# A nanobody against an MqsR family toxin

The target was a Parabacteroides toxin of the MqsR family, part of a type II toxin-antitoxin system. Its binding site was a largely helical surface of mixed polar and hydrophobic character.

Target sequence: MATEDEVSQFLSQFQTKLTIFNIVFVDREKNRNALMELGITSNMRLEIIKNLVVEDYSHTITDNLLYGYGEMWVFGKDLNGEEIYIKISLGKANKSTICISFHKAEQKMAYPYKNN

Starting binder, a nanobody numbered sequentially along its chain: QVQLQESGGGLVQAGGSLRLSCAASGRTDSIDITAWFRQTPGKEREFVAAINLVHGVTLYADSVKGRLTISRGNAKNTVSLQMNVLKPDDTAVYYCAAASMKYLGRFDYWGQGTQVTVSS

The two are predicted to dock like this:
Amino acid sequence: MATEDEVSQFLSQFQTKLTIFNIVFVDREKNRNALMELGITSNMRLEIIKNLVVEDYSHTITDNLLYGYGEMWVFGKDLNGEEIYIKISLGKANKSTICISFHKAEQKMAYPYKNN
Amino acid sequence: QVQLQESGGGLVQAGGSLRLSCAASGRTDSIDITAWFRQTPGKEREFVAAINLVHGVTLYADSVKGRLTISRGNAKNTVSLQMNVLKPDDTAVYYCAAASMKYLGRFDYWGQGTQVTVSS
Repeated sequence: MATEDEVSQFLSQFQTKLTIFNIVFVDREKNRNALMELGITSNMRLEIIKNLVVEDYSHTITDNLLYGYGEMWVFGKDLNGEEIYIKISLGKANKSTICISFHKAEQKMAYPYKNN
Repeated sequence: QVQLQESGGGLVQAGGSLRLSCAASGRTDSIDITAWFRQTPGKEREFVAAINLVHGVTLYADSVKGRLTISRGNAKNTVSLQMNVLKPDDTAVYYCAAASMKYLGRFDYWGQGTQVTVSS
């Protein structure tokens, strides 16, 4: 599990890279269906991702073989009473960041750095 | 209304050093990221380095890692690119660009560029 400082450093790197190289969303039915199910636009989804904070962090997944994205960072966000599961990656050097998952959480998520 | 001005370009022999500077003026409070790009004739502009002025995070292209350092400059609203162990392949026009984190994939402000020429 990443430390609070490591999460902060990741978010700073992610937001910087996001601004320079933009983001791609993995084309999955669950990701597509989530926008309709949540009643949000793709721009609203982007704003949620841009504004992730350390308190939203849940856990980090290392996956060298399945997607080739390196470490995958999982965050959760409350949107109108719905808990949203967000999985993102920095992606490869000099390439876009990646949103691997953005959908309703299937299980209650843990937030190790959330106060109150 | 932000204006960016590069300085510090010139001619240098391979293995040498140069320090580029990017000075921002105007409504600079909206600038979150300053980046350097470079371009050779007939090629697309390529990313070199960036600094996030909010967090201090830096990013580097793989081709320049370990040789170039981006940092805040000594003067207010300046960013510097220290370029060491220069190679002929580093020859290009270097552009300073600025972005807000409010908008993705867009650098709204660009300097006019400064030529760096590395001779063997």

All structures and binding changes described here were computed predictions, not experimental observations.

At the start, the binder's CDR2 lay along target residues S12, Q13, T16 and K17. Its CDR1 residue I33 touched the target's T16, T19 and I20, and its framework residue F47 met I20 and F21. CDR3 covered the target's Q15, L18, T19, I20, L46 and K50. Each step altered the best design so far, and only predicted improvements were carried forward.

## CDR2 and CDR3 on the target helix

Under N52G, predicted affinity for the target went down sharply. The binder's N52 in CDR2 had packed against the target's T16 and hydrogen-bonded to it, whereas glycine hardly reached it. New CDR3 contacts with the target's T19 and K50 apparently could not make up for the missing amide.

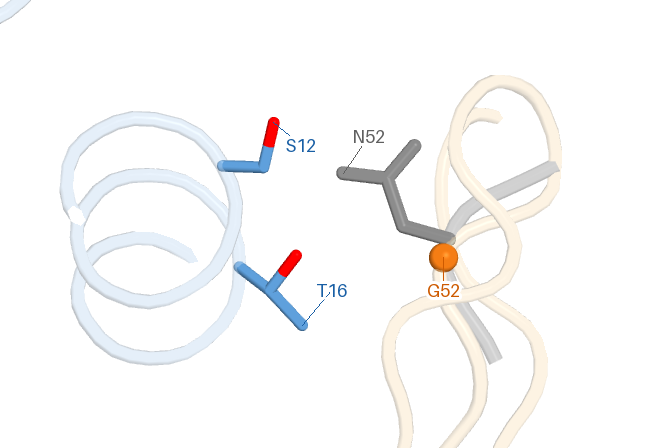
N52G near target S12 and T16, with the old side chain in gray, the new in orange and target residues in blue. Each close-up shows one of several predicted models, with close polar atoms joined by dashes; the text goes by what most predictions agree on, which may be fewer bonds.

F107L in CDR3, compared with the starting design, produced tighter predicted binding and was kept. Leucine rested on the target's I20 as phenylalanine had. The binder's G105 and R106 gained backbone hydrogen bonds to the backbone of target L18 and T19, respectively, and its L59 reached target Q13, although F47 left I20. The smaller side chain may have let the loop settle closer to the helix.

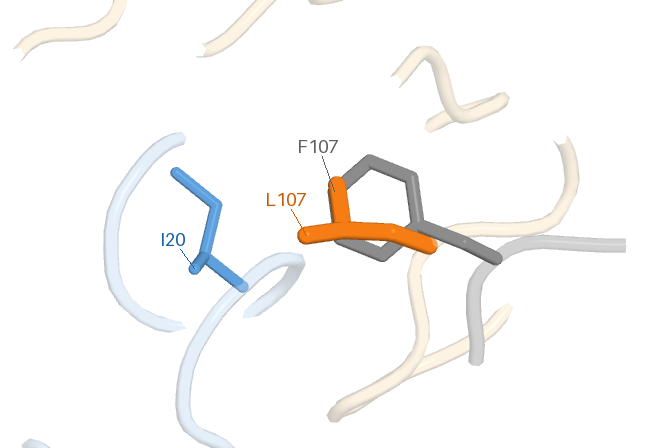
F107L beside target I20.

Against the best design so far, the G105D and L107T variant lost heavily on predicted affinity. The binder's G105 had bonded to the backbone of target L18 and T19, and L107 had covered I20. The variant could not be placed reliably on the target, so its contacts were unknown. Crowding by aspartate or the loss of hydrophobic surface could each have contributed.

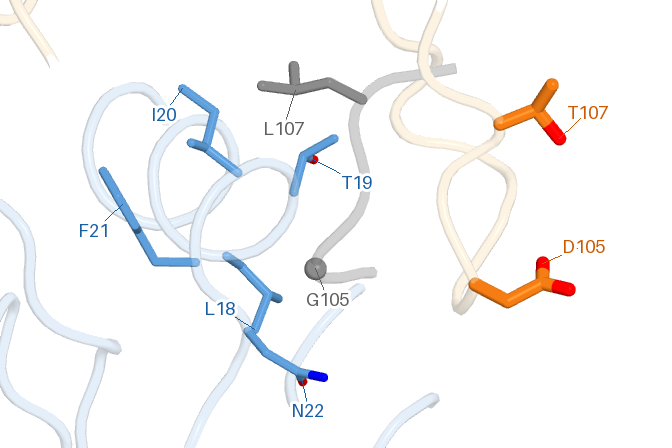
G105D and L107T laid onto the earlier design's pose, with target L18 through N22.

## CDR2 beside the target's S12 to K17

For the T58L variant, binding probably persisted about unchanged, and threonine was retained. It had only grazed the target's Q13, and leucine found no lasting partner. The binder's V57 gained contact with target T16, while L59 lost Q13 and L107 lost I20, with little net effect.

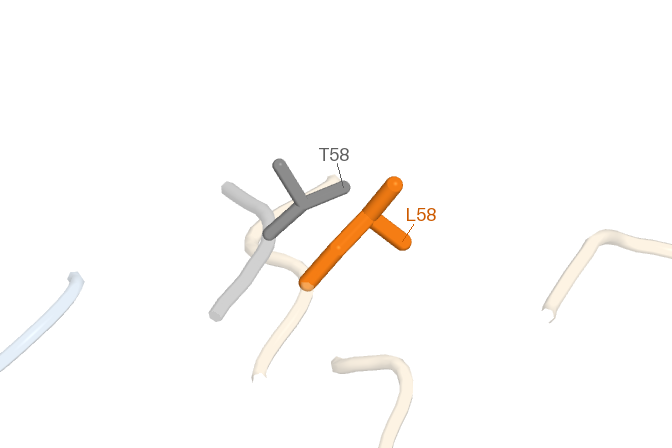
T58L, with no target residue close enough to be drawn.

N52D was predicted to be an affinity-reducing change. Aspartate matches asparagine in size, yet it lost the hydrogen bond to the target's T16 and scarcely touched that residue. Taken with the glycine result, this suggested a need for the neutral amide, which can donate a hydrogen bond where a carboxylate cannot.

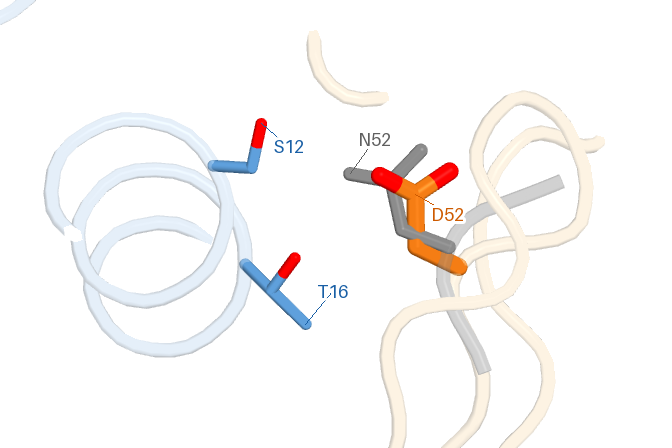
N52D near target S12 and T16.

With V57Q and T58Y in place, modelled binding fell. The binder's V57 had packed on target S12 and Q13, but glutamine kept only S12. Tyrosine, like threonine, merely brushed Q13, and the binder's L59 lost it too. Thinner coverage of Q13 was a plausible cause, though neither change was tested alone.

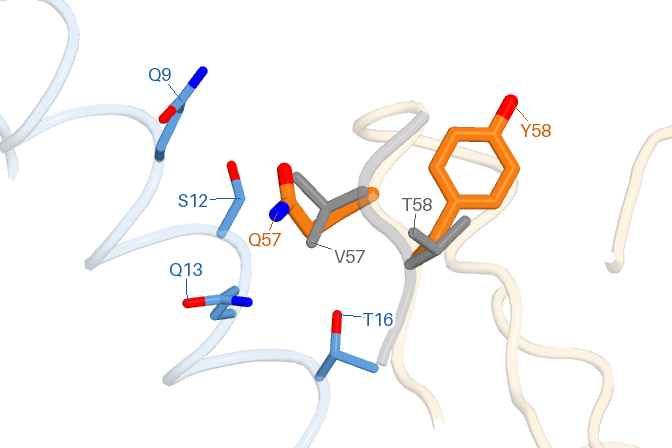
V57Q and T58Y with target Q9, S12, Q13 and T16.

Under L59T, predicted affinity went down steeply. Leucine had spanned the target's Q13, T16 and K17, while the shorter threonine only skimmed T16, and the binder's N52 also stopped packing there. Polar residues such as glutamine and lysine have hydrocarbon stems, which a leucine was probably well suited to cover.

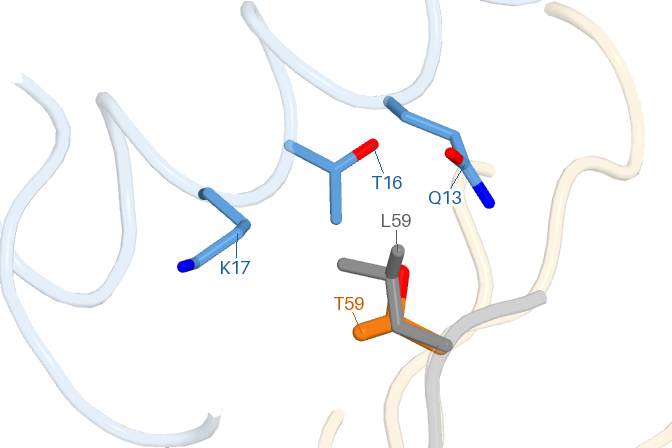
L59T with target Q13, T16 and K17.

## CDR3 and CDR1 around the target's T19

S100T in CDR3 produced looser predicted binding than the best design so far. Serine had lightly touched the target's T19, and threonine made no persistent contact. The binder's F47 and A50 gained target I20 and L107 gained T19, but I33, N52 and L59 lost packing on I20, T16 and Q13, respectively. The added methyl group seemed to act indirectly, by shifting the fit.

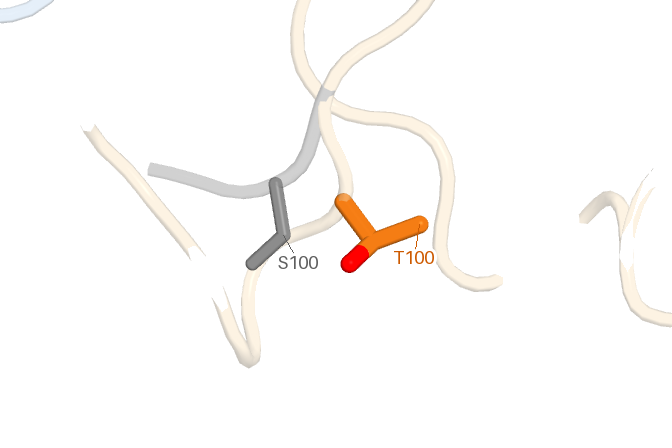
S100T, with the old binder laid onto the new pose and no target residue close enough to be drawn.

Against the best design so far, the R106N variant lost on predicted affinity. Asparagine preserved this CDR3 position's backbone hydrogen bond to the target's T19, but the neighbouring L107 slipped off target I20. Arginine may have helped to position the loop, although the contacts gave no clear explanation.

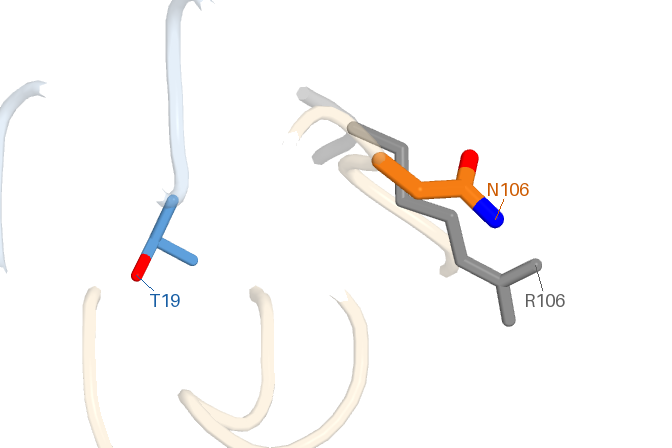
R106N beside target T19.

For the I33L variant, binding probably deteriorated greatly. Isoleucine in CDR1 had fitted against the target's T16, T19 and I20, while leucine held only T19. The binder's G105 lost its bond to target L18, L59 lost Q13 and L107 lost I20, despite gains by F47 on I20 and M101 on Q15. Because the two side chains are isomers, the position of the branch appeared to matter.

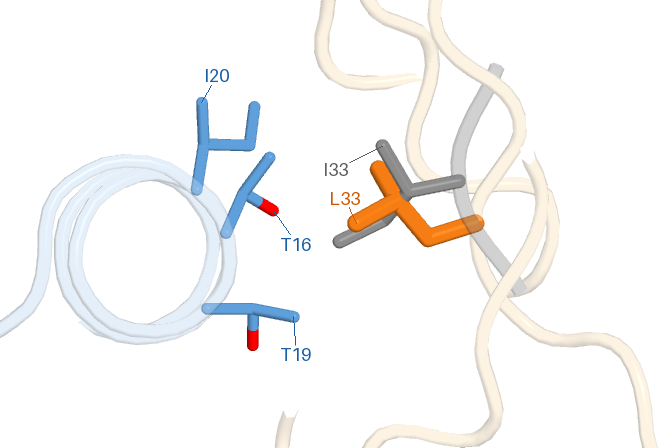
I33L with target T16, T19 and I20.

Together, G105F and R106Y were predicted to be strongly affinity-reducing. Phenylalanine reached the target's N22 and kept the backbone bond to T19, but not the one to L18. Tyrosine gave up arginine's backbone bond to T19 and hardly touched it. The binder's F47 regained target I20, yet the rings probably disturbed the close approach of the backbones, and their separate effects were unresolved.

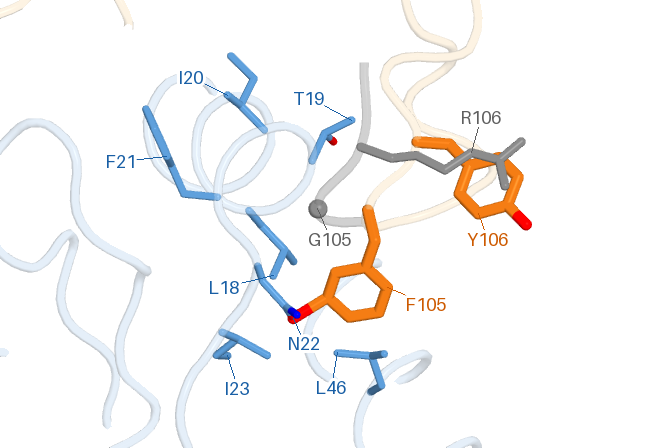
G105F and R106Y with target L18 through I23 and L46.

## CDR3 side chains facing the target's L18, I20 and L46

With L104V in place, predicted binding rose, and the change was kept. Leucine had packed against the target's L18, L46 and K50. Valine held all of these and added N22. A side chain branched at the beta carbon, next to the backbone, may have fitted this partly hydrophobic patch more snugly.

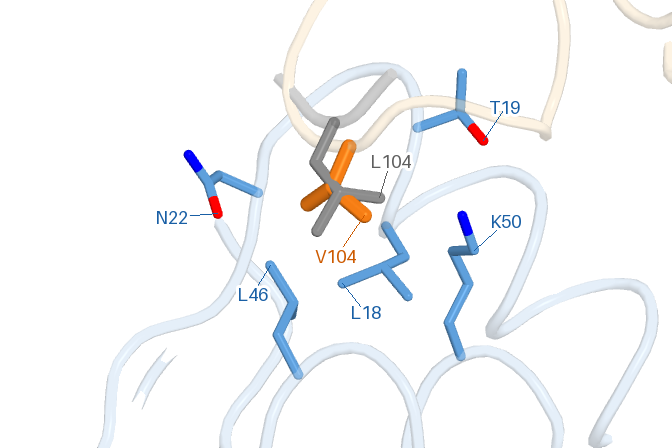
L104V with target L18, T19, N22, L46 and K50.

Under V104I, predicted affinity held steady, so valine stayed. Isoleucine, also beta-branched, touched the same target residues: L18, N22, L46 and K50. Since it is as large as leucine, the result supported branching over size as the reason for valine's advantage.

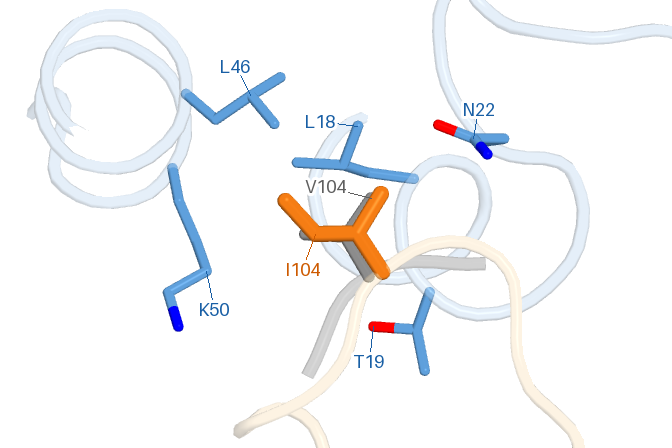
V104I with target L18, T19, N22, L46 and K50.

L107W, compared with the best design so far, produced much looser predicted binding. Tryptophan still lay on the target's I20, and the binder's V57 picked up T16. However, the backbone bonds from G105 to target L18 and from R106 to target T19 disappeared. These were the bonds that had formed when leucine replaced phenylalanine, suggesting that an aromatic ring here held CDR3 away from the helix.

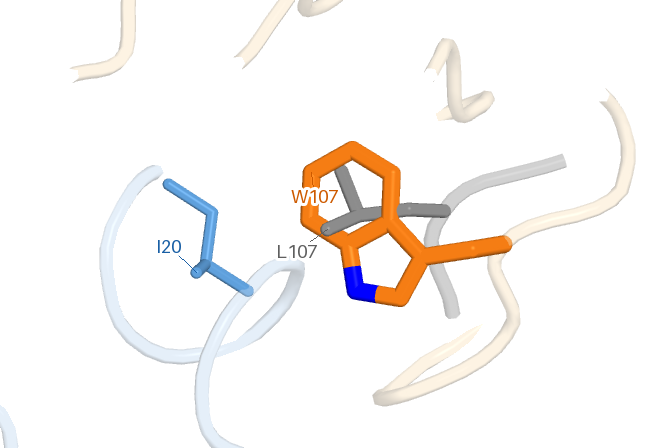
L107W beside target I20.

## Positions across the three loops

Against the best design so far, the H55L and S100N variant won on predicted affinity and was carried forward. In CDR2, leucine packed on the target's S12 as histidine had. In CDR3, asparagine grazed target T19 much as serine had. The binder's F47 gained contact with target N94. These small differences did not clearly explain the gain, and neither change could be credited alone.

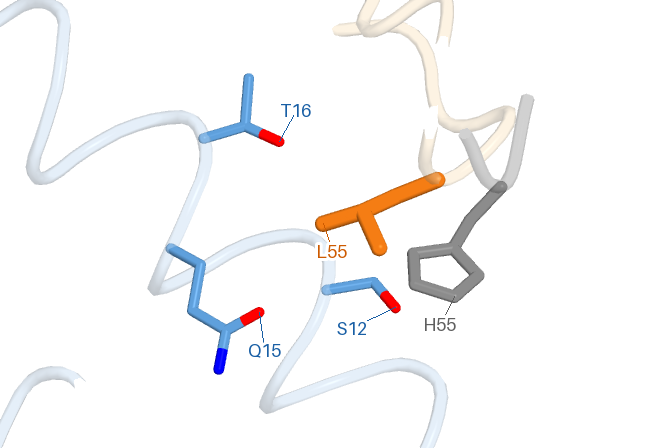
H55L with target S12, Q15 and T16.

For the S30T variant, binding probably stayed about the same, and serine was retained. Neither side chain at this CDR1 position made steady contact with the target, so an extra methyl group presumably had little to act on.

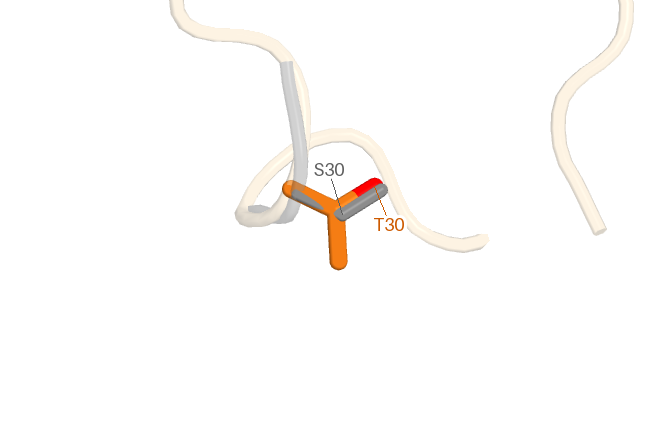
S30T, with no target residue close enough to be drawn.

Y103P in CDR3 was predicted to be a severely affinity-reducing change. Tyrosine had only brushed the target's T19, and proline had no stable contact. The backbone bond to target K50 moved from the binder's K102 to V104, which lost L18, and L59 lost T16. The binder's F47 and M101 gained target I20 and Q15. Proline restricts backbone angles and lacks an amide hydrogen, so it probably reshaped the loop.

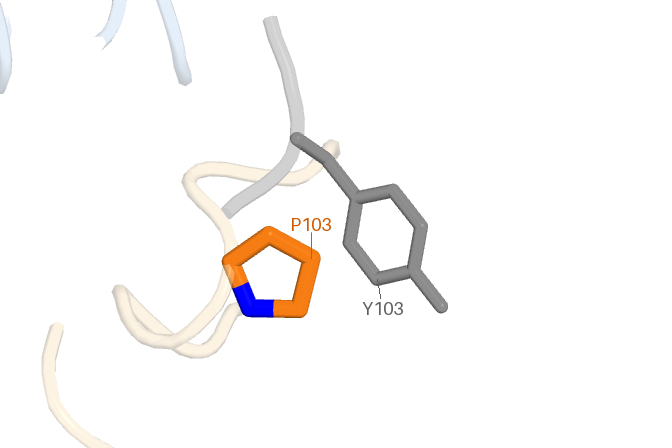
Y103P, with the old binder laid onto the new pose and no target residue close enough to be drawn.

## The assembled interface

The best design overall carried H55L, S100N, L104V and F107L. It was predicted to bind far better than the starting nanobody, with a confidently modelled interface.

Final sequence: QVQLQESGGGLVQAGGSLRLSCAASGRTDSIDITAWFRQTPGKEREFVAAINLVLGVTLYADSVKGRLTISRGNAKNTVSLQMNVLKPDDTAVYYCAAANMKYVGRLDYWGQGTQVTVSS

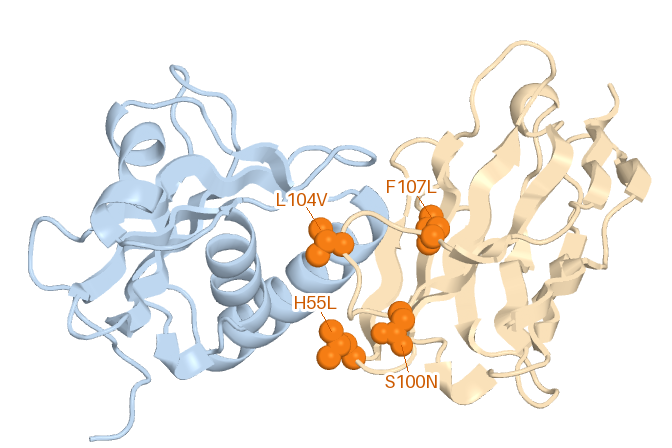
The whole final complex, with the target in pale blue, the binder in pale orange and side chains that differ from the start as orange spheres.

## What this target wants from a binder

The predictions favored close coverage of the target's helix. In the binder, this meant isoleucine at 33 against T16, T19 and I20, a hydrogen-bonding asparagine at 52 against T16, and leucine at 59 across Q13, T16 and K17. Leucine at 55 and valine at 57 covered target S12, while F47 met target F21 and N94. The benefit of L55 was seen only together with N100.

In CDR3, the predictions favored valine or isoleucine at 104 against the target's L18, N22, L46 and K50. They also favored backbone hydrogen bonds from G105 and R106 to target L18 and T19, and from K102 to target K50. Leucine at 107 appeared to matter mainly by leaving room for the L18 and T19 bonds, since its own contact with I20 was not steady in the final model.

The changes to avoid, by these predictions, were aromatic rings at 107, proline at 103, threonine at 59 or 100, asparagine at 106, leucine at 33, and glycine or aspartate at 52. Replacing G105 also fared badly, though it was only tried alongside other changes. The single changes at 30 and 58, which had little contact with the target, offered no predicted gain.